The target is the YjbR protein from Sphingomonas.

Target sequence: MSLNWDAVIAFGLTLPDVEFSSHYGAPALKTNGRAFLSPSREAGSFCLHIGKDMVEMLMETDPDTYWQTPHYVGWAGLLVRYDTPDPERVLATIRHARDWAASQPKPRPRTRKA

Starting minibinder sequence: LERLLEALRNYENYSEEEIIDAFDEVKRSGEFERLSVDELLDLAVGLEEVDNAQGGYADEAEEIERLIRAREAAARQ

Predicted starting complex, target first:
Amino acid sequence: MSLNWDAVIAFGLTLPDVEFSSHYGAPALKTNGRAFLSPSREAGSFCLHIGKDMVEMLMETDPDTYWQTPHYVGWAGLLVRYDTPDPERVLATIRHARDWAASQPKPRPRTRKA
Amino acid sequence: LERLLEALRNYENYSEEEIIDAFDEVKRSGEFERLSVDELLDLAVGLEEVDNAQGGYADEAEEIERLIRAREAAARQ
């Protein structure tokens, strides 16, 4: 099985309460008002938000698939390579990211006008 | 810039108003036009991560993303 952007989006949309949306002028998958799957500027990768503990575990166990640029060090964003020896684990990881986003408090609305 | 980036990294210690004021201060000074793409990326990631954690900064994140895309488009010309 080979992953690409269309495949990860299609899979994410099979999950409960997921919507395809625009986020910062780019496409993203959201649940609970939170973007959990988005494109990356790094060719061959997409971005997940899955919680810092999972980010550390994934990078420790498969650093060839799960990584961060220096911009993300200390943050929760995780890059995931499409070219992976374990694409089924990536699909399970996407599901976990969705579940994590669904379990978090709703983002607060902006209270101040620009 | 340094005040804004510090506030983003320590967002739990700052109000939404303080972070937006810091953003607007940098914007008003014209500093965004002087930043490298790499510096703009640090800012975009910080805004996006804090917006993901709390909400309230989507407009600011989108503005920085537009600047990055404009820089990238100009580089292709």

All structures and binding outcomes here were predicted by computation, and none was measured.

## Positions 17 and 24

The first variant put arginine in place of the binder's Glu17, which had no consistent target contact, and glutamate in place of Asp24, which grazed target Arg112. The predictions suggested essentially unchanged binding, so the starting design remained the incumbent.

Neither new residue engaged the target. Binder Glu16 traded hydrogen bonds with target Thr111 for salt bridges to Arg108 and Arg112, perhaps an even exchange.

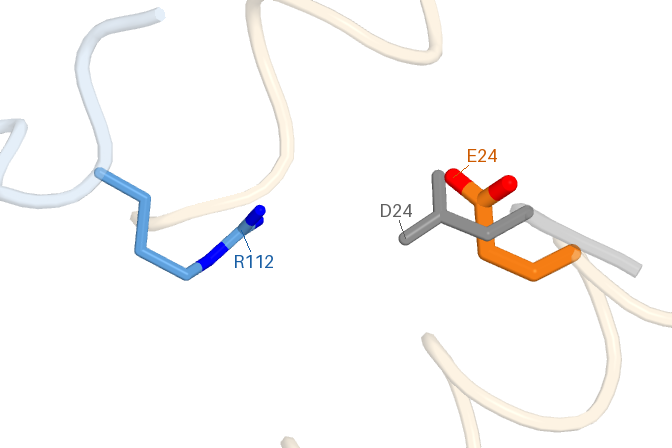
Glutamate (orange) in place of binder Asp24 (gray), with target Arg112 (blue). Here and below, any dashes link polar atoms that lie close in one sampled model; only those that persist from model to model count as bonds in the text.

## Positions 16 and 68

Next came phenylalanine in place of binder Glu16 and valine in place of Ile68. The glutamate had hydrogen-bonded to target Thr111 and the Arg112 backbone, while the isoleucine brushed target Arg41. The variant roughly kept its predicted affinity and was not adopted.

The new ring lay against target Arg108 and Arg112, possibly offsetting the lost hydrogen bonds. Binder Glu60 shifted its salt bridge from target Arg110 to Arg112, and the valine stayed peripheral.

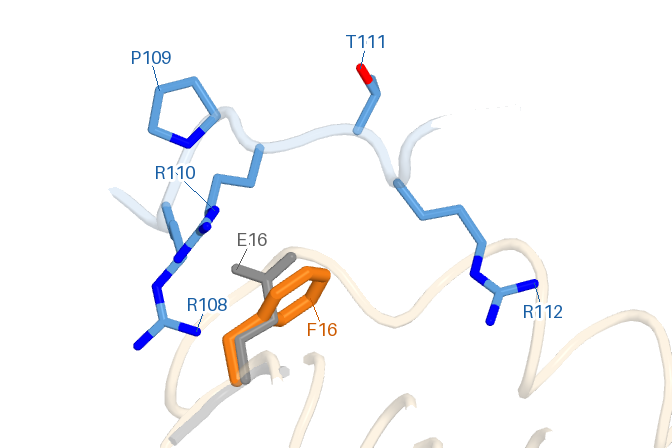
Phenylalanine in place of binder Glu16, with target Arg108 through Arg112.

## Positions 61 and 62

Glycine in place of binder Ala61 and serine in place of Glu62 shortened side chains that rested on target Tyr24. Together they hardly moved predicted binding, and the incumbent stayed.

Both replacements only skimmed the ring. A new hydrogen bond from binder Glu48 to target Tyr72 may have compensated, or the lost packing may have mattered little.

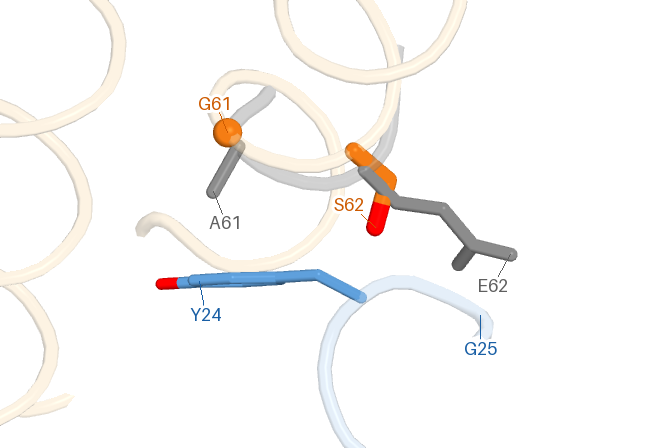
Glycine and serine in place of binder Ala61 and Glu62, with target Tyr24 and Gly25.

## Positions 53 and 60

This variant had proline in place of binder Ala53, which lightly touched target Arg34, and leucine in place of Glu60, which formed a salt bridge with target Arg110. Its predicted binding trailed the incumbent's by a wide margin.

No reliable bound structure emerged. Proline lacks the backbone hydrogen that a helix uses for bonding, and leucine cannot pair with arginine's charge, so either could have been responsible.

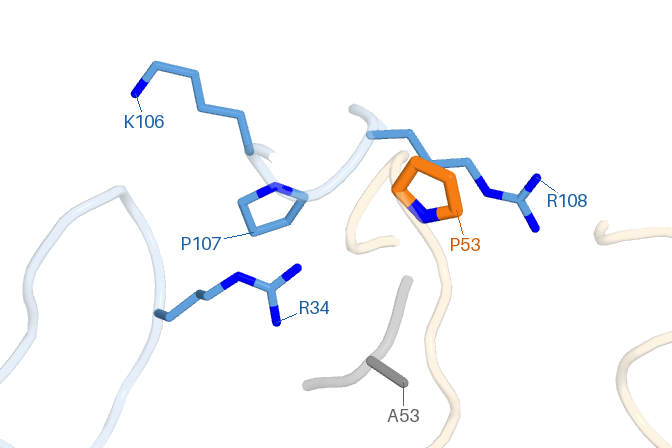
Proline in place of binder Ala53, overlaid on the earlier pose, with target Arg34 and Lys106 through Arg108.

## Positions 17 and 59

Aspartate went in place of binder Glu17, which lacked a regular partner, and tyrosine in place of Asp59, which just reached target Arg110. The pair was expected to improve binding, and this variant became the incumbent.

Binder Asp17 formed a salt bridge and, through its backbone, a hydrogen bond with target Arg112. The tyrosine settled against target Arg110 and Ala114, and binder Glu72 paired with target Arg41. Arginine accommodates both acids and aromatic rings, so either mutation could have helped.

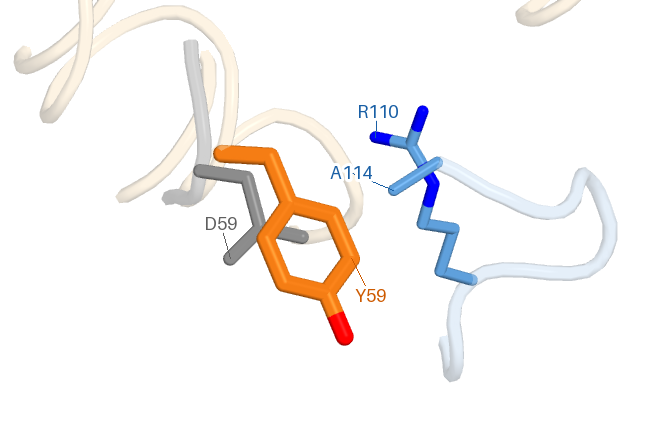
Tyrosine in place of binder Asp59, with target Arg110 and Ala114.

## Positions 46 and 60

Methionine in place of binder Gly46, which grazed target Trp75, came with tyrosine in place of Glu60, the charge partner of target Arg110. With these mutations, the complex was predicted to be far less stable, and both were dropped.

The binder could not be placed with confidence. Methionine may have crowded the tryptophan, or the missing acid may have been costly.

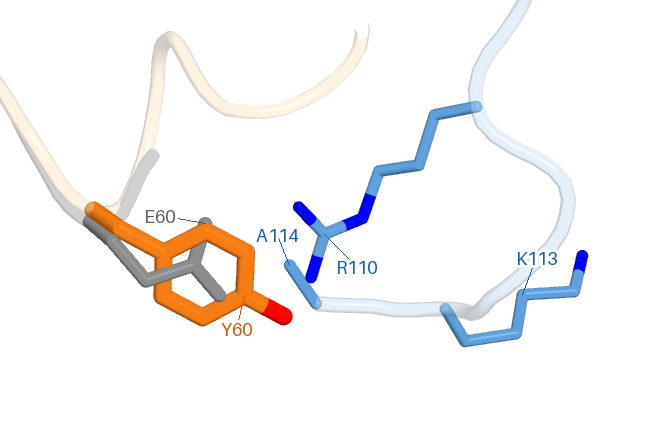
Tyrosine in place of binder Glu60, overlaid on the earlier pose, with target Arg110, Lys113 and Ala114.

## Positions 53 and 54

Serine went in place of binder Ala53, whose backbone now hydrogen-bonded to target Arg34, and arginine in place of Gln54, which lay against target Arg108 and hydrogen-bonded to it. The calculations suggested better binding, and both mutations were carried forward.

The backbone hydrogen bonds survived at both positions. Binder Asn52 gained packing against target Arg34 and Ala35, though its backbone bond to Arg34 was among the contacts lost. The new arginine also put positive charge beside target Arg108, so the contacts did not readily explain the gain.

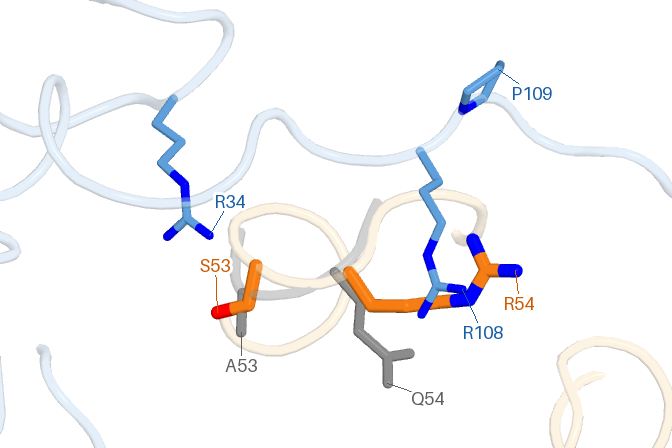
Serine and arginine in place of binder Ala53 and Gln54, with target Arg34, Arg108 and Pro109.

## Positions 12 and 41

Here arginine stood in place of binder Glu12, a loop residue without lasting target contact, and glutamate in place of Leu41, which leaned on target Arg41 and His71. The variant retained about the same computed affinity, leaving the incumbent in place.

The arginine found no partner. The glutamate preserved the packing and added a salt bridge to target Arg41, but it also sat near target Glu42, so attraction and repulsion may have cancelled.

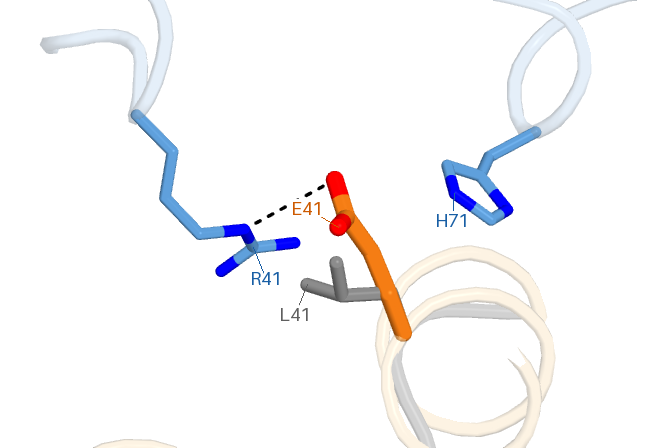
Glutamate in place of binder Leu41, with target Arg41 and His71.

## Positions 55 and 68

Tryptophan in place of binder Gly55 was paired with glutamate in place of Ile68. The glycine had brushed target Pro107 and Arg108, and the isoleucine target Arg41. The combination severely impaired predicted binding and was discarded.

The modelling gave no dependable complex. Glycine lets loops turn tightly, so a bulky ring may have distorted this one, although the glutamate could also have contributed.

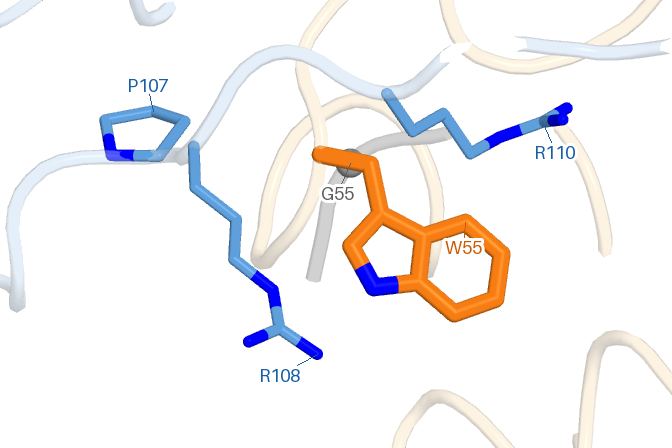
Tryptophan in place of binder Gly55, with target Pro107, Arg108 and Arg110.

## Positions 46 and 52

Isoleucine went in place of binder Gly46, at the edge of target Trp75, and aspartate in place of Asn52, which nestled against target Arg34 and Ala35 and hydrogen-bonded to the latter's backbone. Modelled binding fell far behind the incumbent's.

The bound arrangement was uncertain. Like methionine earlier, isoleucine may have been too large. Aspartate also lacks asparagine's hydrogen-bond donor, which the target backbone may have needed.

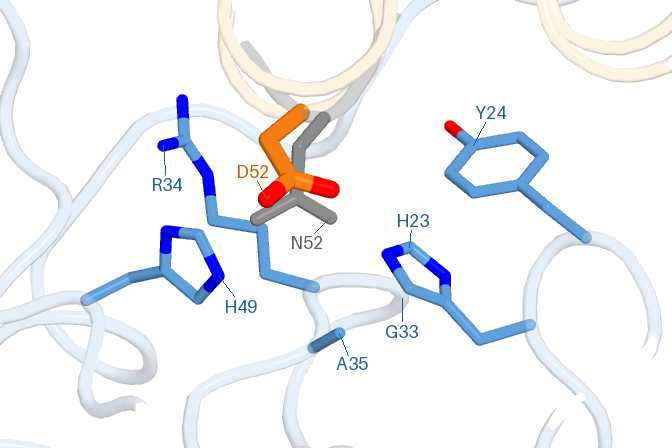
Aspartate in place of binder Asn52, overlaid on the earlier pose, with target residues including Arg34, Ala35 and His49.

## Positions 50 and 54

This variant carried proline in place of binder Val50, which rested on target Trp75, and lysine in place of Arg54, which ran alongside target Arg108. The mutations were expected to weaken binding greatly and were not kept.

No convincing pose was found. Because lysine preserves the charge, the likelier cause was proline disrupting the binder's third helix, which supplied much of the interface.

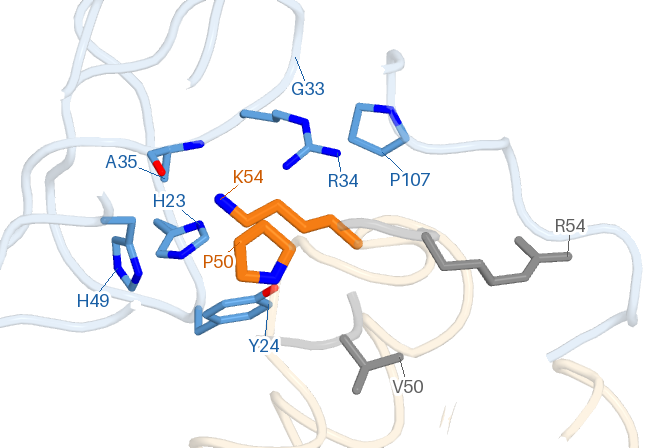
Proline and lysine in place of binder Val50 and Arg54, overlaid on the earlier pose, with target residues including Tyr24, Arg34 and Pro107.

## Positions 9 and 21

Glutamine went in place of binder Arg9, which touched target Trp75 and hydrogen-bonded to the Val73 backbone, and glutamate in place of binder Asp21, a salt-bridge partner of target Arg112. With both installed, the complex was predicted to be less stable, and the incumbent held.

The tryptophan contact and salt bridge persisted, but the bond to target Val73 vanished, as did one between binder Asp38 and target His71. Glutamine may have been too short to reach that backbone.

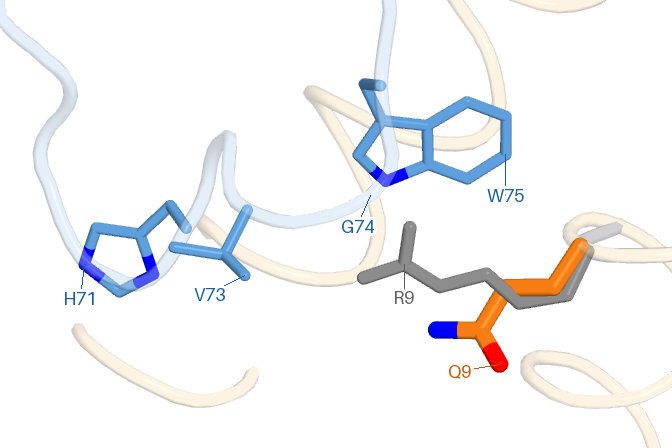
Glutamine in place of binder Arg9, with target His71, Val73, Gly74 and Trp75.

## Positions 53 and 60 again

Glutamine in place of binder Ser53, whose backbone bonded to target Arg34, accompanied aspartate in place of Glu60, which paired with target Arg110. The predictions pointed to much poorer binding, so neither was retained.

The glutamine kept the backbone bond, but the shorter acid switched to target Arg112. Binder Glu16 and Asp17 lost backbone-mediated hydrogen bonds with target Thr111 and Arg112. This suggested that reach mattered as well as charge at position 60, though that mutation was not tested alone.

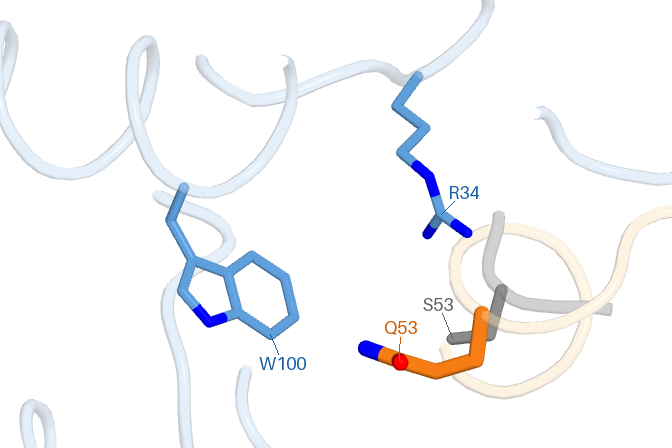
Glutamine in place of binder Ser53, with target Arg34 and Trp100.

## Positions 51 and 57

Proline went in place of binder Asp51, which packed against and hydrogen-bonded to target Tyr24, and threonine in place of binder Tyr57, which skimmed target Arg110. The variant lost much of its predicted affinity and was set aside.

There was no trustworthy structure to inspect. Proline plausibly both removed the hydrogen bond and strained the helix, while threonine's part remained unclear.

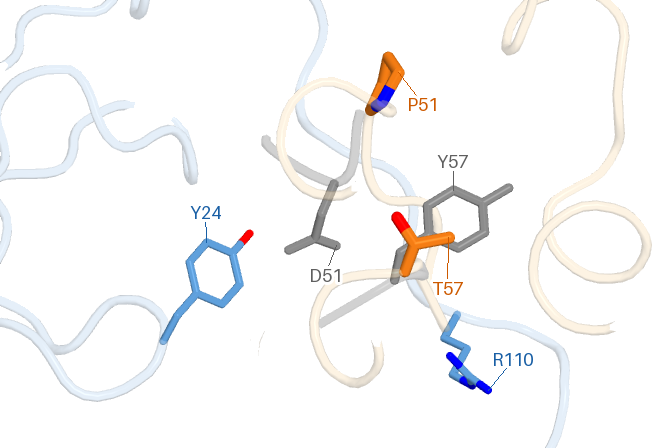
Proline and threonine in place of binder Asp51 and Tyr57, overlaid on the earlier pose, with target Tyr24 and Arg110.

## Positions 48 and 54

Proline in place of binder Glu48, which lay on target Tyr24, was combined with glutamine in place of Arg54, the neighbour of target Arg108. Together they sharply reduced computed binding, and the incumbent stayed.

The binder's placement was unresolved. Glutamine had occupied position 54 in earlier, well-defined complexes, so another helical proline seemed the larger problem.

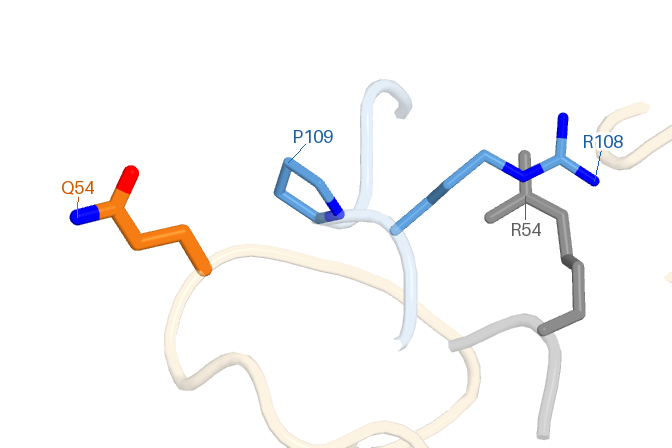
Glutamine in place of binder Arg54, overlaid on the earlier pose, with target Arg108 and Pro109.

## Positions 49 and 62

Methionine went in place of both Glu49 and Glu62 of the binder. The first had touched target Trp75 and hydrogen-bonded to target His49 and the Gly77 backbone, while the second rested on target Tyr24. Predicted binding surpassed the incumbent's, and this variant took over.

Binder Met49 gave up the hydrogen bonds and packed among target His49, Tyr72 and Trp75, while binder Met62 kept the tyrosine contact. Flexible, nonpolar side chains probably suited these aromatic surroundings by avoiding the cost of burying charge, though neither mutation was isolated.

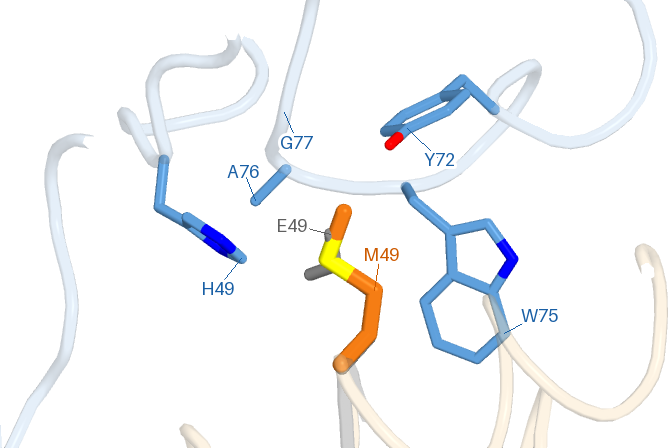
Methionine in place of binder Glu49, with target His49, Tyr72 and Trp75 through Gly77.

## Positions 16 and 44

Tyrosine went in place of both Glu16 and Ala44 of the binder. The glutamate had touched target Arg110 and hydrogen-bonded to Thr111 and Arg112, whereas the alanine had no stable contact. The pair was expected to weaken binding substantially and was dropped.

Binder Tyr16 hydrogen-bonded to target Arg110, and binder Tyr44 reached target Tyr24. However, binder Asp17 and Asp21 lost their salt bridges to target Arg112, which probably outweighed the gains. Phenylalanine had been tolerated at position 16 earlier, so an aromatic ring there was not a sufficient explanation.

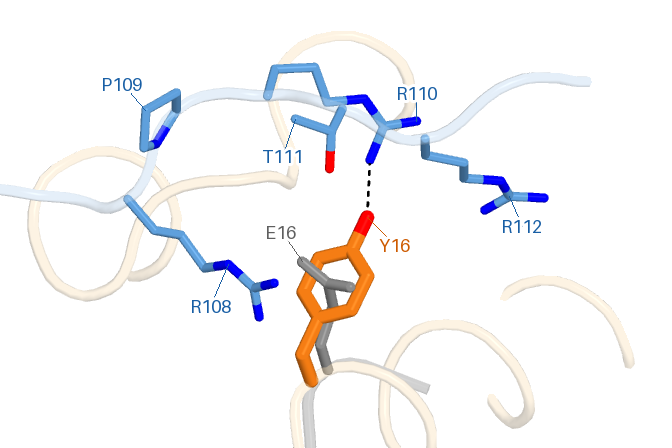
Tyrosine in place of binder Glu16, with target Arg108 through Arg112.

## Positions 49 and 69

Glutamate went back in place of binder Met49, which sat among target His49, Tyr72 and Trp75. Alongside came alanine in place of binder Arg69, which hydrogen-bonded to the backbone of target Tyr24. With these mutations, the modelled complex was less stable, and neither was kept.

The glutamate recovered its old hydrogen bonds but packed less broadly, and the alanine lost touch with the target. This fitted a preference for methionine at position 49, although losing the arginine could also account for it.

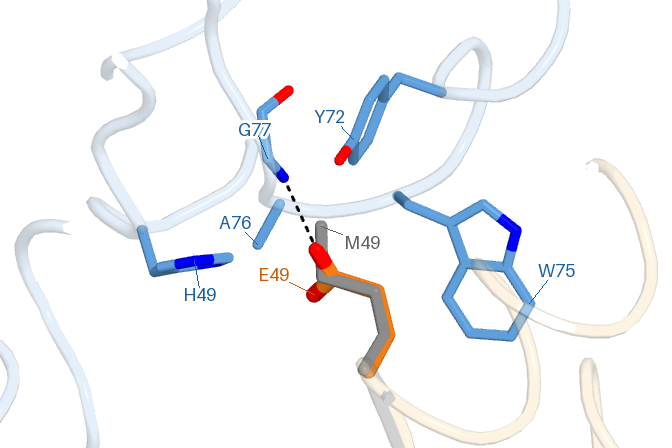
Glutamate in place of binder Met49, with target His49, Tyr72 and Trp75 through Gly77.

## What YjbR wants from a binder

The best design carried Asp17, Met49, Ser53, Arg54, Tyr59 and Met62. It had a confidently modelled interface and was predicted to bind far better than the start.

Final sequence: LERLLEALRNYENYSEDEIIDAFDEVKRSGEFERLSVDELLDLAVGLEMVDNSRGGYAYEAMEIERLIRAREAAARQ

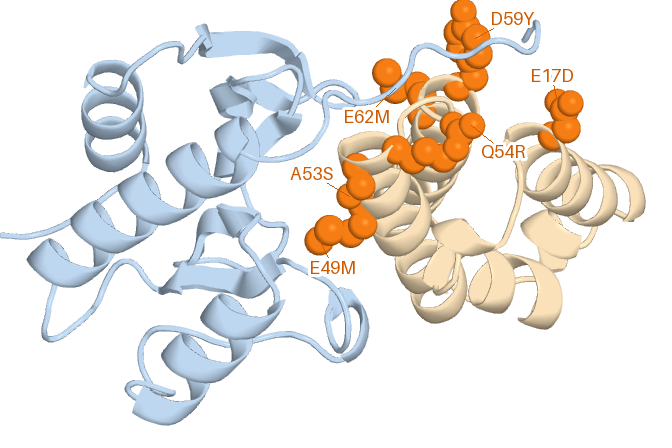
The whole final complex, with the target pale blue, the binder pale orange and the side chains changed from the start as orange spheres.

The predictions favor an intact third helix at the heart of the interface, with nonpolar binder residues Val45, Met49 and Val50 against the target's aromatic patch around Trp75. Polar groups flank them: binder Asp38 and Asp42 bond to target His71, binder Asp51 to target Tyr24, and binder Asn52 to the backbone of target Ala35. Long hydrogen-bond donors at binder positions 9 and 69 also appear useful for reaching the target's backbone.

Along the target's arginine-rich tail, the predictions favor acids at binder positions 17, 21 and 24 facing target Arg112, with binder Tyr59 and Glu60 beside target Arg110. Binder positions 12, 41, 61 and 62 seem more forgiving.

The predictions argue against proline in the third helix, bulk in place of binder Gly46 or Gly55, and replacing binder Glu60, even with a shorter acid. Because every variant changed two residues, each of these single-position preferences remains an inference.